# Design review: a minibinder against a monosaccharide porin

The starting design was a 65-residue minibinder with three strands and two helices, seated mainly against the loops of a monosaccharide porin. All structures and outcomes here came from computation, and none was measured.

Target sequence (possibly one domain of the porin): MKKSIIATTVAAALSLSANAYSAELLNKDGTILNVYGNLQFAYWNVQAADGDNGSDSRGQFGDNGSTIGFSGEHSLNDSLTAYFKYEFESDADEIKTGNGIDTGDQAYFGIKGRYGDGRVGSWDALIDDWIQDPASNYEFFDVSDSNSAIQGTNGFNTQGTTSTDREGDKFQYLSPDYKGLRLAAGFQLKGNDEDENIGNSDKAAFFGGAEYTLGAVKIAFVYDSLDNYDGDVTGRQFLDVNGNVAGSFDAGDQFGLTMQYKPTDDLRLAFKIEQYNSGDTNFVADEARYALSARYHYGPGDVYGTYQFVDVDNTQFSSAAGVSNNDDETFNEVVLGTTYDLTPSLYTFVEAAYFDREDDLGDGVAVGAAYLF

Starting binder: MKVLSAKIYNPKDAPSLYFVEYITDKGETEYVAVPRALVQKPLKGMGRKEAEKAMAKIVEKAFNK

Predicted structure:
């Protein structure tokens, strides 16, 4: 769970900065090929549920999402360009005893031109790209997001799978920019890769959004129907609020809204609303998230922070057998961090987080470094 | 099936759930998602070791119905 969340955050950061930190291997006859990636290590002390001491965890050293990837473009004609990205990960701290190269977060290709951009494959959900990362990037910790409800039910991989289906099997159209407005629309099909093949009765999810930029202000909205996560959960292990093994899951839907403001070249402010609307299920509740963040470039690096308020509507469970007088649960989440560039390719970071959970679970500090190539 | 032990994972990412790692009498490690609402009352006031023993019993009961 923590590793996939950390890898997602790092991959998003590398995607945002790929043009600054990639190496061009080939540029010939309308074909461009780049290699990119990073080696990242961190030392952290994070409260965890493991061990005999309850919420206590020891300091740990490890990989922080080391990645290698390839991207490229190929001119099809004067107005159309094909492109791709293909990304892999490894646990760089234990490379001798590890399993080598593993799956990364992104694998896709598309065609772009003056009429827009069409893409197929695996990459971050549109709501991740446009809404959920209010500080634009974290190095180790994340605030929770509406992907959490879906990742929470699918992301534990109780059947041995290593990824959520949220990022794969997607088709997306992104419109051209028209006077600051961009539109996105797409759908996600159910994959065939898991042991629990999601049956023919499962639907494609449709998602879409609009992003509007006016001067220093950007506003975005995203909706996702999540219908591709519905289905029979008989092969999965969930309990319902009555303590029975569940038979089906309805993911519901979600939307997000962000407003971002760059009053200077060095300062970014962001506000986020997310809403997850649980399906008609006994497993997960409606969830709302409100975040405020700032990121400031102070010269050789950045300083940033996010405050998020999380509201979980547990009262929808109050009628369950043996469970009464459930209260809503609320959480105040804070992530603070700073980076320092030693060179254009090498930086260090310090991050700290507070998630307002029982036994301080998830709270901690991390310090690390990344070498970008 | 007998559940020998459990660990409760309370991730920030799924605020309405506990994720529970449990070990069976066959020596296998298994996982189950448990609504927090199911266990708010039974686990109230417990320390972590006590709560994990109680959770192991809840999981065992659910899968032996």
């Amino acid at each position: 769970m923590k590793k996939s969340i950390i890898a997602t955050t790092v991959a998003a950061a590398l995607s945002l900065s790929a043009n600054a930190y990639s190496a061009e291997l080939l540029n010939k006859d309308g074909t461009i090929l780049n290699v990119y990636g990073n080696l990242q290590f961190a030392y952290w002390n994070v409260q965890a549920a493991d061990g005999d001491n309850g919420s206590d965890s020891r300091g740990q050293f490890g990989d922080n999402g080391s990645t290698i990837g390839f991207s490229g473009e190929h001119s099809l004609n004067d107005s159309l360009t094909a492109y791709f990205k293909y990304e892999f990960e490894s646990d760089a701290d234990e490379i001798k005893t590890g399993n080598g190269i593993d799956t990364g977060d992104q694998a896709y290709f598309g065609i772009k031109g003056r009429y827009g951009d069409g893409r197929v494959g695996s990459w971050d959900a549109l709501i991740d790209d446009w809404i959920q990362d209010p500080a634009s990037n974290y190095e180790f910790f994340d605030v929770s997001d509406s992907n959490s409800a879906i990742q929470g039910t699918n992301g534990f991989n109780t059947q041995g799978t290593t990824s959520t289906d949220r990022e794969g099997d997607k088709f997306q159209y992104l419109s051209p920019d028209y006077k600051g407005l961009r539109l996105a629309a797409g759908f996600q099909l159910k994959g065939n890769d898991e042991d629990e093949n999601i049956g023919n009765s499962d639907k494609a999810a449709f998602f879409g959004g609009a992003e509007y930029t006016l001067g220093a202000v950007k506003i975005a909205f995203v909706y996702d129907s999540l219908d591709n996560y519905d289905g029979d959960v008989t092969g999965r292990q969930f309990l319902d609020v009555n303590g029975n093994v569940a038979g089906s899951f309805d993911a519901g839907d979600q939307f997000g809204l962000t407003m971002q403001y760059k009053p200077t070249d060095d300062l970014r402010l962001a506000f986020k609303i997310e809403q997850y609307n649980s399906g008609d299920t006994n497993f997960v509740a409606d969830e709302a998230r409100y975040a405020l963040s700032a990121r400031y470039h102070y010269g050789p690096g950045d300083v940033y922070g996010t405050y998020q308020f999380v509201d979980v509507d547990n009262t929808q469970f109050s009628s369950a057998a043996g469970v009464s007088n459930n209260d809503d649960e609320t959480f105040n989440e804070v992530v603070l961090g700073t980076t320092y560039d030693l060179t254009p390719s090498l930086y260090t970071f310090v991050e700290a987080a507070y998630f307002d959970r029982e036994d301080d679970l998830g709270d901690g500090v991390a310090v690390g470094a990344a070498y970008l190539f | 099936m007998k559940v020998l032990s459990a660990k409760i994972y309370n991730p920030k990412d799924a605020p309405s759930l506990y994720f529970v790692e449990y070990i069976t009498d066959k020596g296998e490690t298994e996982y189950v998602a448990v609504p927090r609402a199911l266990v708010q009352k039974p686990l109230k006031g417990m320390g972590r070791k006590e709560a994990e023993k109680a959770m192991a019993k809840i999981v065992e009961k659910a899968f032996n119905k």

The binder's third strand ran along target residues Gln237 to Val241, pairing backbone to backbone. The loop after its first strand reached target Phe331 and Phe355, while binder Arg36 and Arg48 formed salt bridges with acidic target residues. Each round edited the parent sequence, meaning the best design up to that point, and was compared with it.

## Round 1: Ala37→Phe

Ala37→Phe was predicted to weaken binding greatly. In the first helix, alanine had rested against target Phe317, but the variant could not be placed reliably. The ring probably needed more room than this site offered.

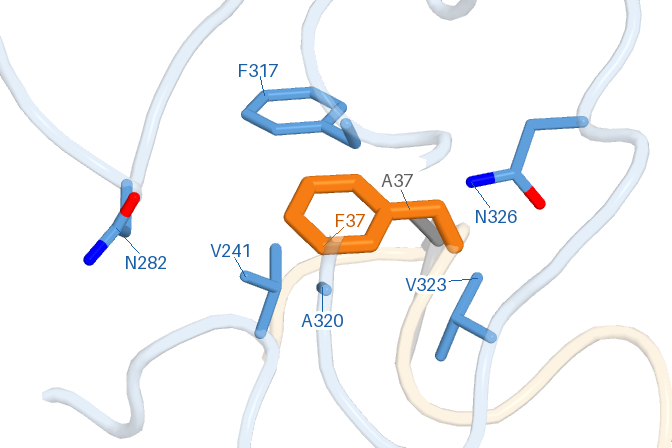
Ala37→Phe overlaid on the earlier pose, with the old side chain gray, the new one orange, and target residues including Val241 and Phe317 blue. Throughout, dashed lines are the polar contacts of just the one model drawn; the text follows the consensus of the predictions, so the two can differ.

## Round 2: Asp13→Val

Asp13→Val left predicted affinity about the same and was not kept. Both loop residues touched target Ser148, and valine added a hydrogen bond to it through the binder backbone. The acidic group seemed dispensable here.

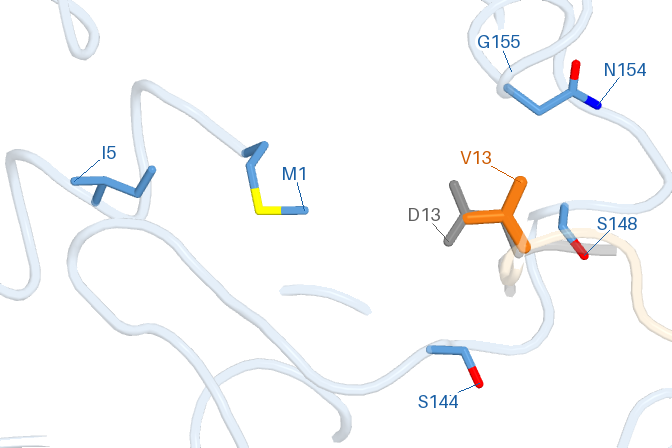
Asp13→Val with target Ser144 and Ser148.

## Round 3: Pro42→Lys + Glu52→Asn

With Pro42→Lys + Glu52→Asn, the modelled interaction got stronger, and both edits entered the parent sequence. Neither helical position had held a lasting target contact. Lys42 still had none, but Asn52 hydrogen-bonded to the backbone of target Gly51. That bond, less negative charge near target Asp52, or removing a helical proline could each have helped.

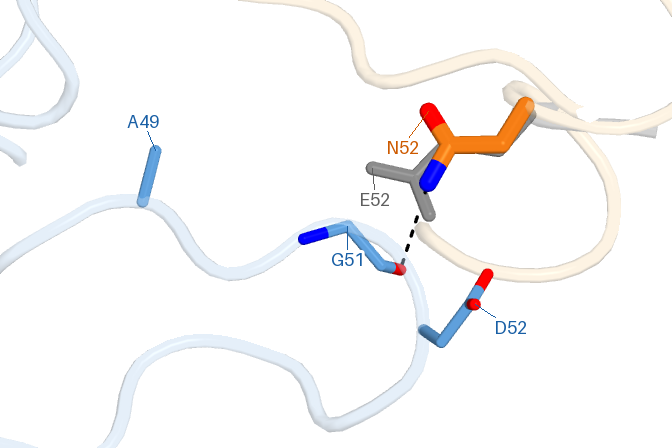
Glu52→Asn with target Ala49, Gly51 and Asp52.

## Round 4: Arg48→Lys + Ala62→Leu

Predicted affinity was lower after Arg48→Lys + Ala62→Leu, both in the second helix. Lys48 still touched target Asp359 but lacked arginine's salt bridge. Position 62 shifted from target Leu239 to Gly243, and binder Val34 also lost target Leu239. Either edit could have been responsible, and neither was kept.

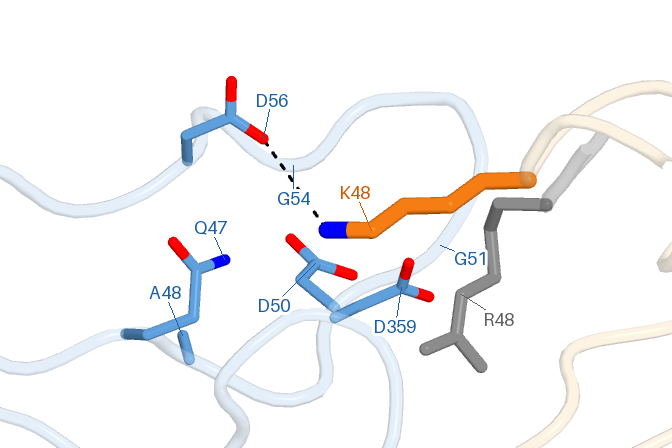
Arg48→Lys with target Gly51 and Asp359.

## Round 5: Pro15→Arg + Ala62→Ile

The Pro15→Arg + Ala62→Ile variant was expected to be a weaker binder and was dropped. Pro15, in the loop, had nestled against target Glu287, Val312 and Phe331, and Ala62 against target Leu239. No dependable pose emerged, so crowding by either larger side chain remained only a possibility.

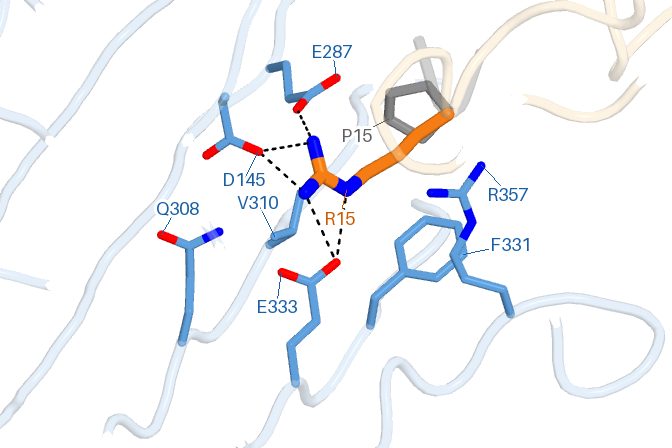
Pro15→Arg with target Glu287, Phe331 and Arg357.

## Round 6: Arg48→His

Arg48→His was predicted to strengthen binding and was carried forward. Histidine traded the salt bridge with target Asp359 for a hydrogen bond, and lay against target Asp52, Asn53 and Gly54 instead of Gly51. A compact ring apparently suited this turn better than a long, charged chain.

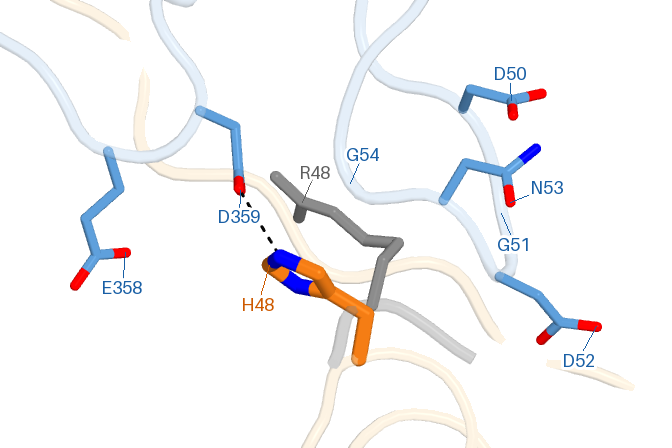
Arg48→His with target Asp52, Asn53, Gly54 and Asp359.

## Round 7: Leu17→Ser + Ala33→Phe

Leu17→Ser + Ala33→Phe made the modelled interaction much weaker and was discarded. Leu17, on the second strand, had covered target Val284. Ala33, on the third, had touched target Phe238 and paired with the backbone of target Gln237 and Leu239. The variant's placement was uncertain, and lost hydrophobic packing could not be separated from added bulk.

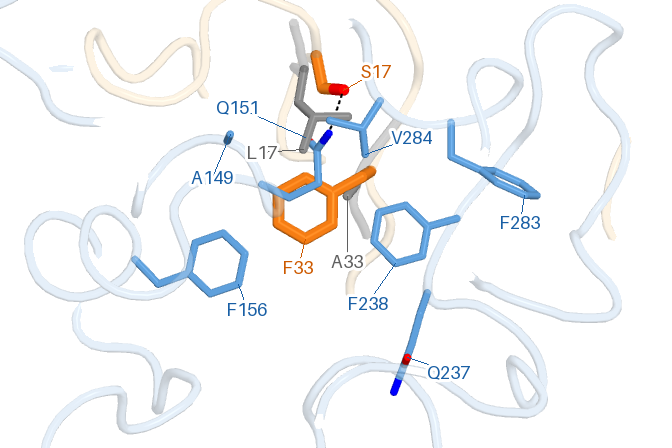
Leu17→Ser + Ala33→Phe with target Phe156, Phe238 and Val284.

## Round 8: Ala33→Leu

Ala33→Leu lowered predicted affinity, so the parent sequence stood. Leucine preserved the backbone pairing and reached beyond target Phe238 to Phe156 and Ile198, while binder Lys41 lost target Val323. These mostly favorable-looking contacts did not explain the result.

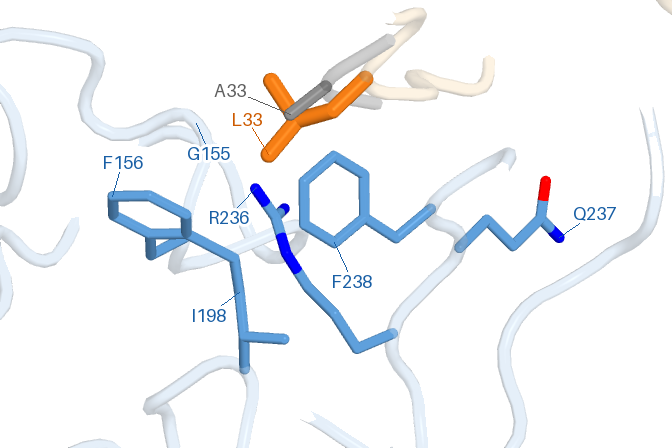
Ala33→Leu with target Phe156, Ile198 and Phe238.

## Round 9: Lys12→Asp + Pro35→Val

A far weaker binder was expected from Lys12→Asp + Pro35→Val, and the pair was rejected. Lys12 had engaged target Phe355 and Arg357, while Pro35, on the third strand, had met target Asp240, Val241 and Phe283. The model found no convincing arrangement afterward. Charge reversal near an acidic surface and loss of proline's rigidity were both plausible causes.

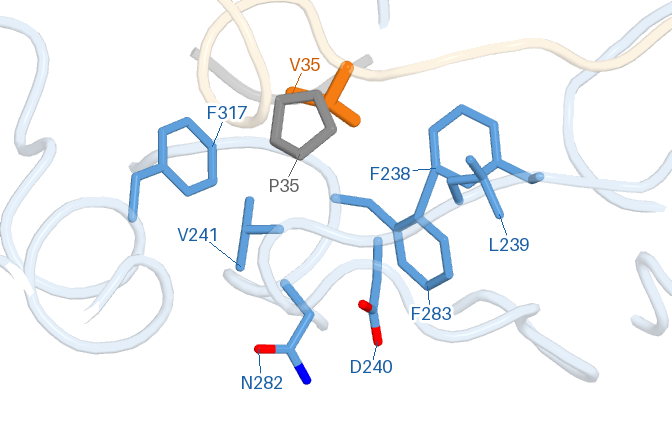
Pro35→Val with target Asp240, Val241 and Phe283.

## Round 10: Lys41→Leu

Lys41→Leu was predicted to weaken binding and was set aside. From the first helix, lysine had hydrogen-bonded to target Asn242 and touched target Val323. Leucine made no persistent contact, suggesting that the site called for reach and a polar tip.

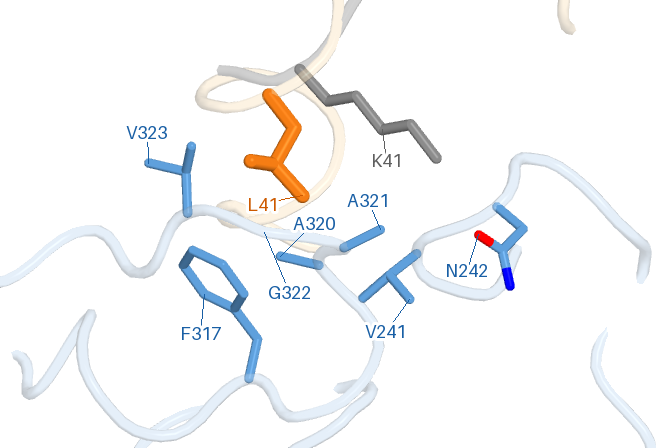
Lys41→Leu with target Asn242 and Val323.

## Round 11: Asp13→Glu

After Asp13→Glu, predicted affinity was far lower, and aspartate stayed. In this parent sequence, Asp13 touched target Ser144 and hydrogen-bonded to the backbone of target Asp145, despite their like charges. Glutamate instead bonded through its backbone to target Ser148. Binder Tyr18 also lost target Glu358, and binder Ala37 lost target Phe317. Since valine had been tolerated earlier, the longer acidic chain may have disturbed the binder's seating.

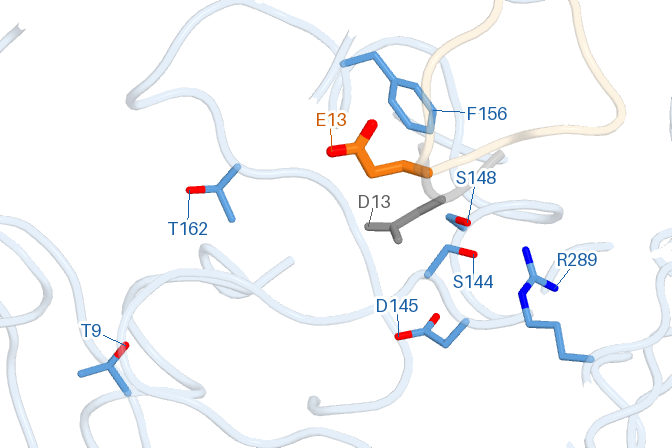
Asp13→Glu with target Ser144, Asp145 and Ser148.

## Round 12: Pro11→Leu

Pro11→Leu strengthened the modelled interaction and joined the parent sequence. Proline had made no regular target contact, whereas leucine reached target Thr158. Nearby, binder Lys7 gained a salt bridge with target Asp52, and binder Tyr9 met target Asp50 and Gly51. Freeing the loop may have let the first strand settle closer, outweighing binder His48's lost bond to target Asp359.

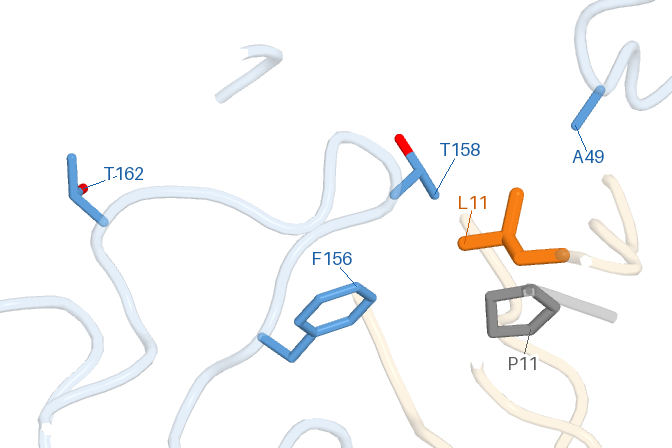
Pro11→Leu with target Phe156 and Thr158.

## Round 13: Phe19→Leu + Ala33→Leu

Predicted affinity was higher with Phe19→Leu + Ala33→Leu, and both were kept. Position 19, on the second strand, moved from target Gly152 and Phe156 to Thr153 and Asn157. Leu33 retained its backbone pairing and covered target Gly152, Thr153, Phe156, Ile198 and Phe238. Because Leu33 alone had been unfavorable, shrinking Phe19 probably made room for it.

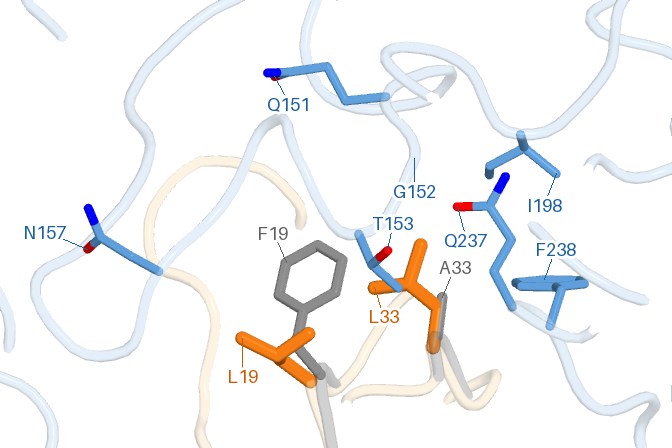
Phe19→Leu + Ala33→Leu with target Gly152, Thr153, Ile198 and Phe238.

## Round 14: Leu33→Ala

The reversal Leu33→Ala was predicted to weaken binding, so leucine remained. Alanine kept the backbone bonds, but its packing shrank to target Phe238, and binder Leu19 lost target Thr153. This isolated a contribution from the Leu33 side chain when position 19 was leucine.

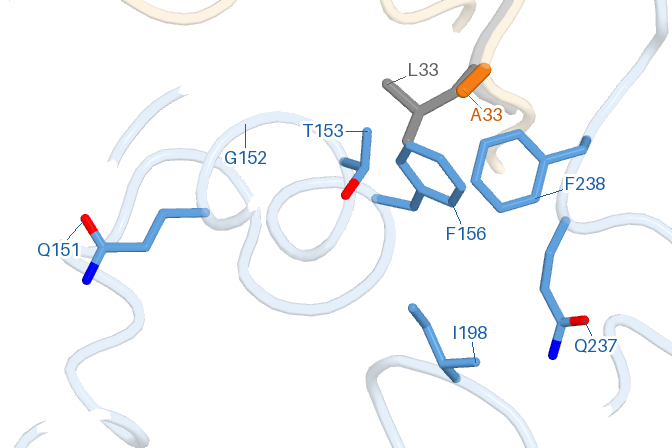
Leu33→Ala with target Thr153, Phe156, Ile198 and Phe238.

## Round 15: Ala37→Tyr

The Ala37→Tyr variant was expected to be a much weaker binder and was not adopted. Tyrosine retained alanine's contacts with target Val241 and Phe317 and added target Ala321 and Val323. The wider contact did not explain the decline, but the earlier phenylalanine result suggested that large rings strained this close approach.

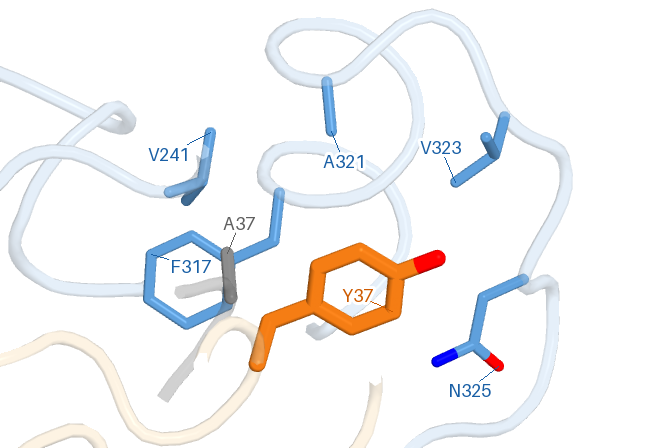
Ala37→Tyr with target Val241, Phe317, Ala321 and Val323.

## Round 16: Lys42→Met

Lys42→Met left the modelled interaction essentially unchanged, and lysine was retained. Both side chains leaned from the first helix onto target Asn242, so the charge appeared to matter little.

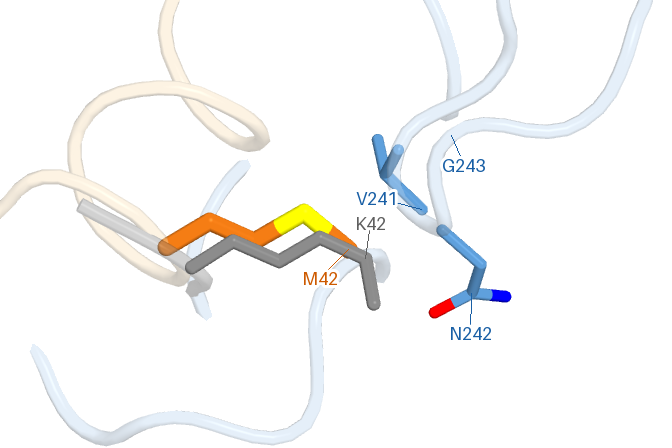
Lys42→Met with target Val241, Asn242 and Gly243.

## Round 17: Lys12→Ser

Lys12→Ser sharply lowered predicted affinity and was dropped. Lysine had stretched across target Phe355, Arg357, Leu361 and Gly362. Serine kept the backbone hydrogen bond to target Arg357 but packed only against target Leu361, suggesting that lysine's long carbon chain mattered.

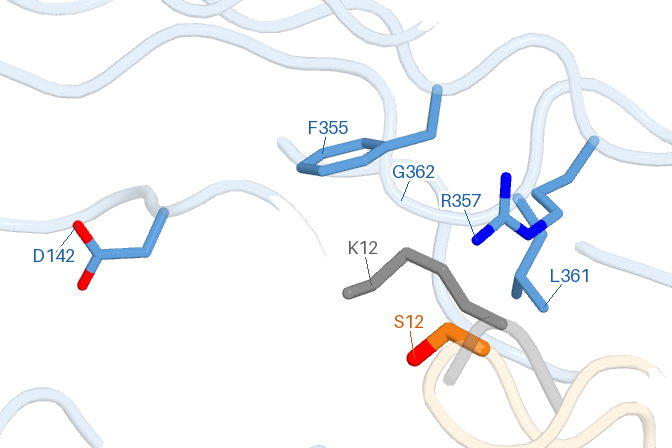
Lys12→Ser with target Phe355, Arg357, Leu361 and Gly362.

## The resulting design

The best design came from round 13 and carried Pro11→Leu + Phe19→Leu + Ala33→Leu + Pro42→Lys + Arg48→His + Glu52→Asn. Its interface was confidently modelled, and it was expected to be a far stronger binder than the start.

Final binder: MKVLSAKIYNLKDAPSLYLVEYITDKGETEYVLVPRALVQKKLKGMGHKEANKAMAKIVEKAFNK

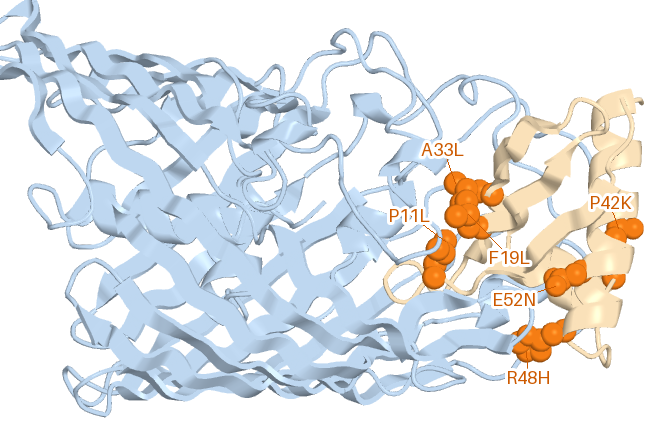
The final complex, with the target pale blue, the binder pale orange, and side chains that differ from the start as orange spheres.

## What this target wants from a binder

The predictions favored backbone pairing between binder position 33 and target Gln237 and Leu239, with leucine there covering target Phe156, Ile198 and Phe238. That leucine helped alongside binder Leu19 but hurt alongside Phe19, so the two positions are best chosen together.

In the binder's loop, they favored hydrophobic Leu11 and long Lys12. In its helices, they preferred small Ala37, long and polar Lys41, and compact His48, with Asn52 bonding to the target backbone. Position 42 accepted lysine or methionine.

The predictions argued against aromatic rings at binder position 37, glutamate at 13, serine at 12 and leucine at 41. Preserving binder Pro15, Leu17, Pro35 and Ala62 also looked prudent, although each was changed only alongside another edit.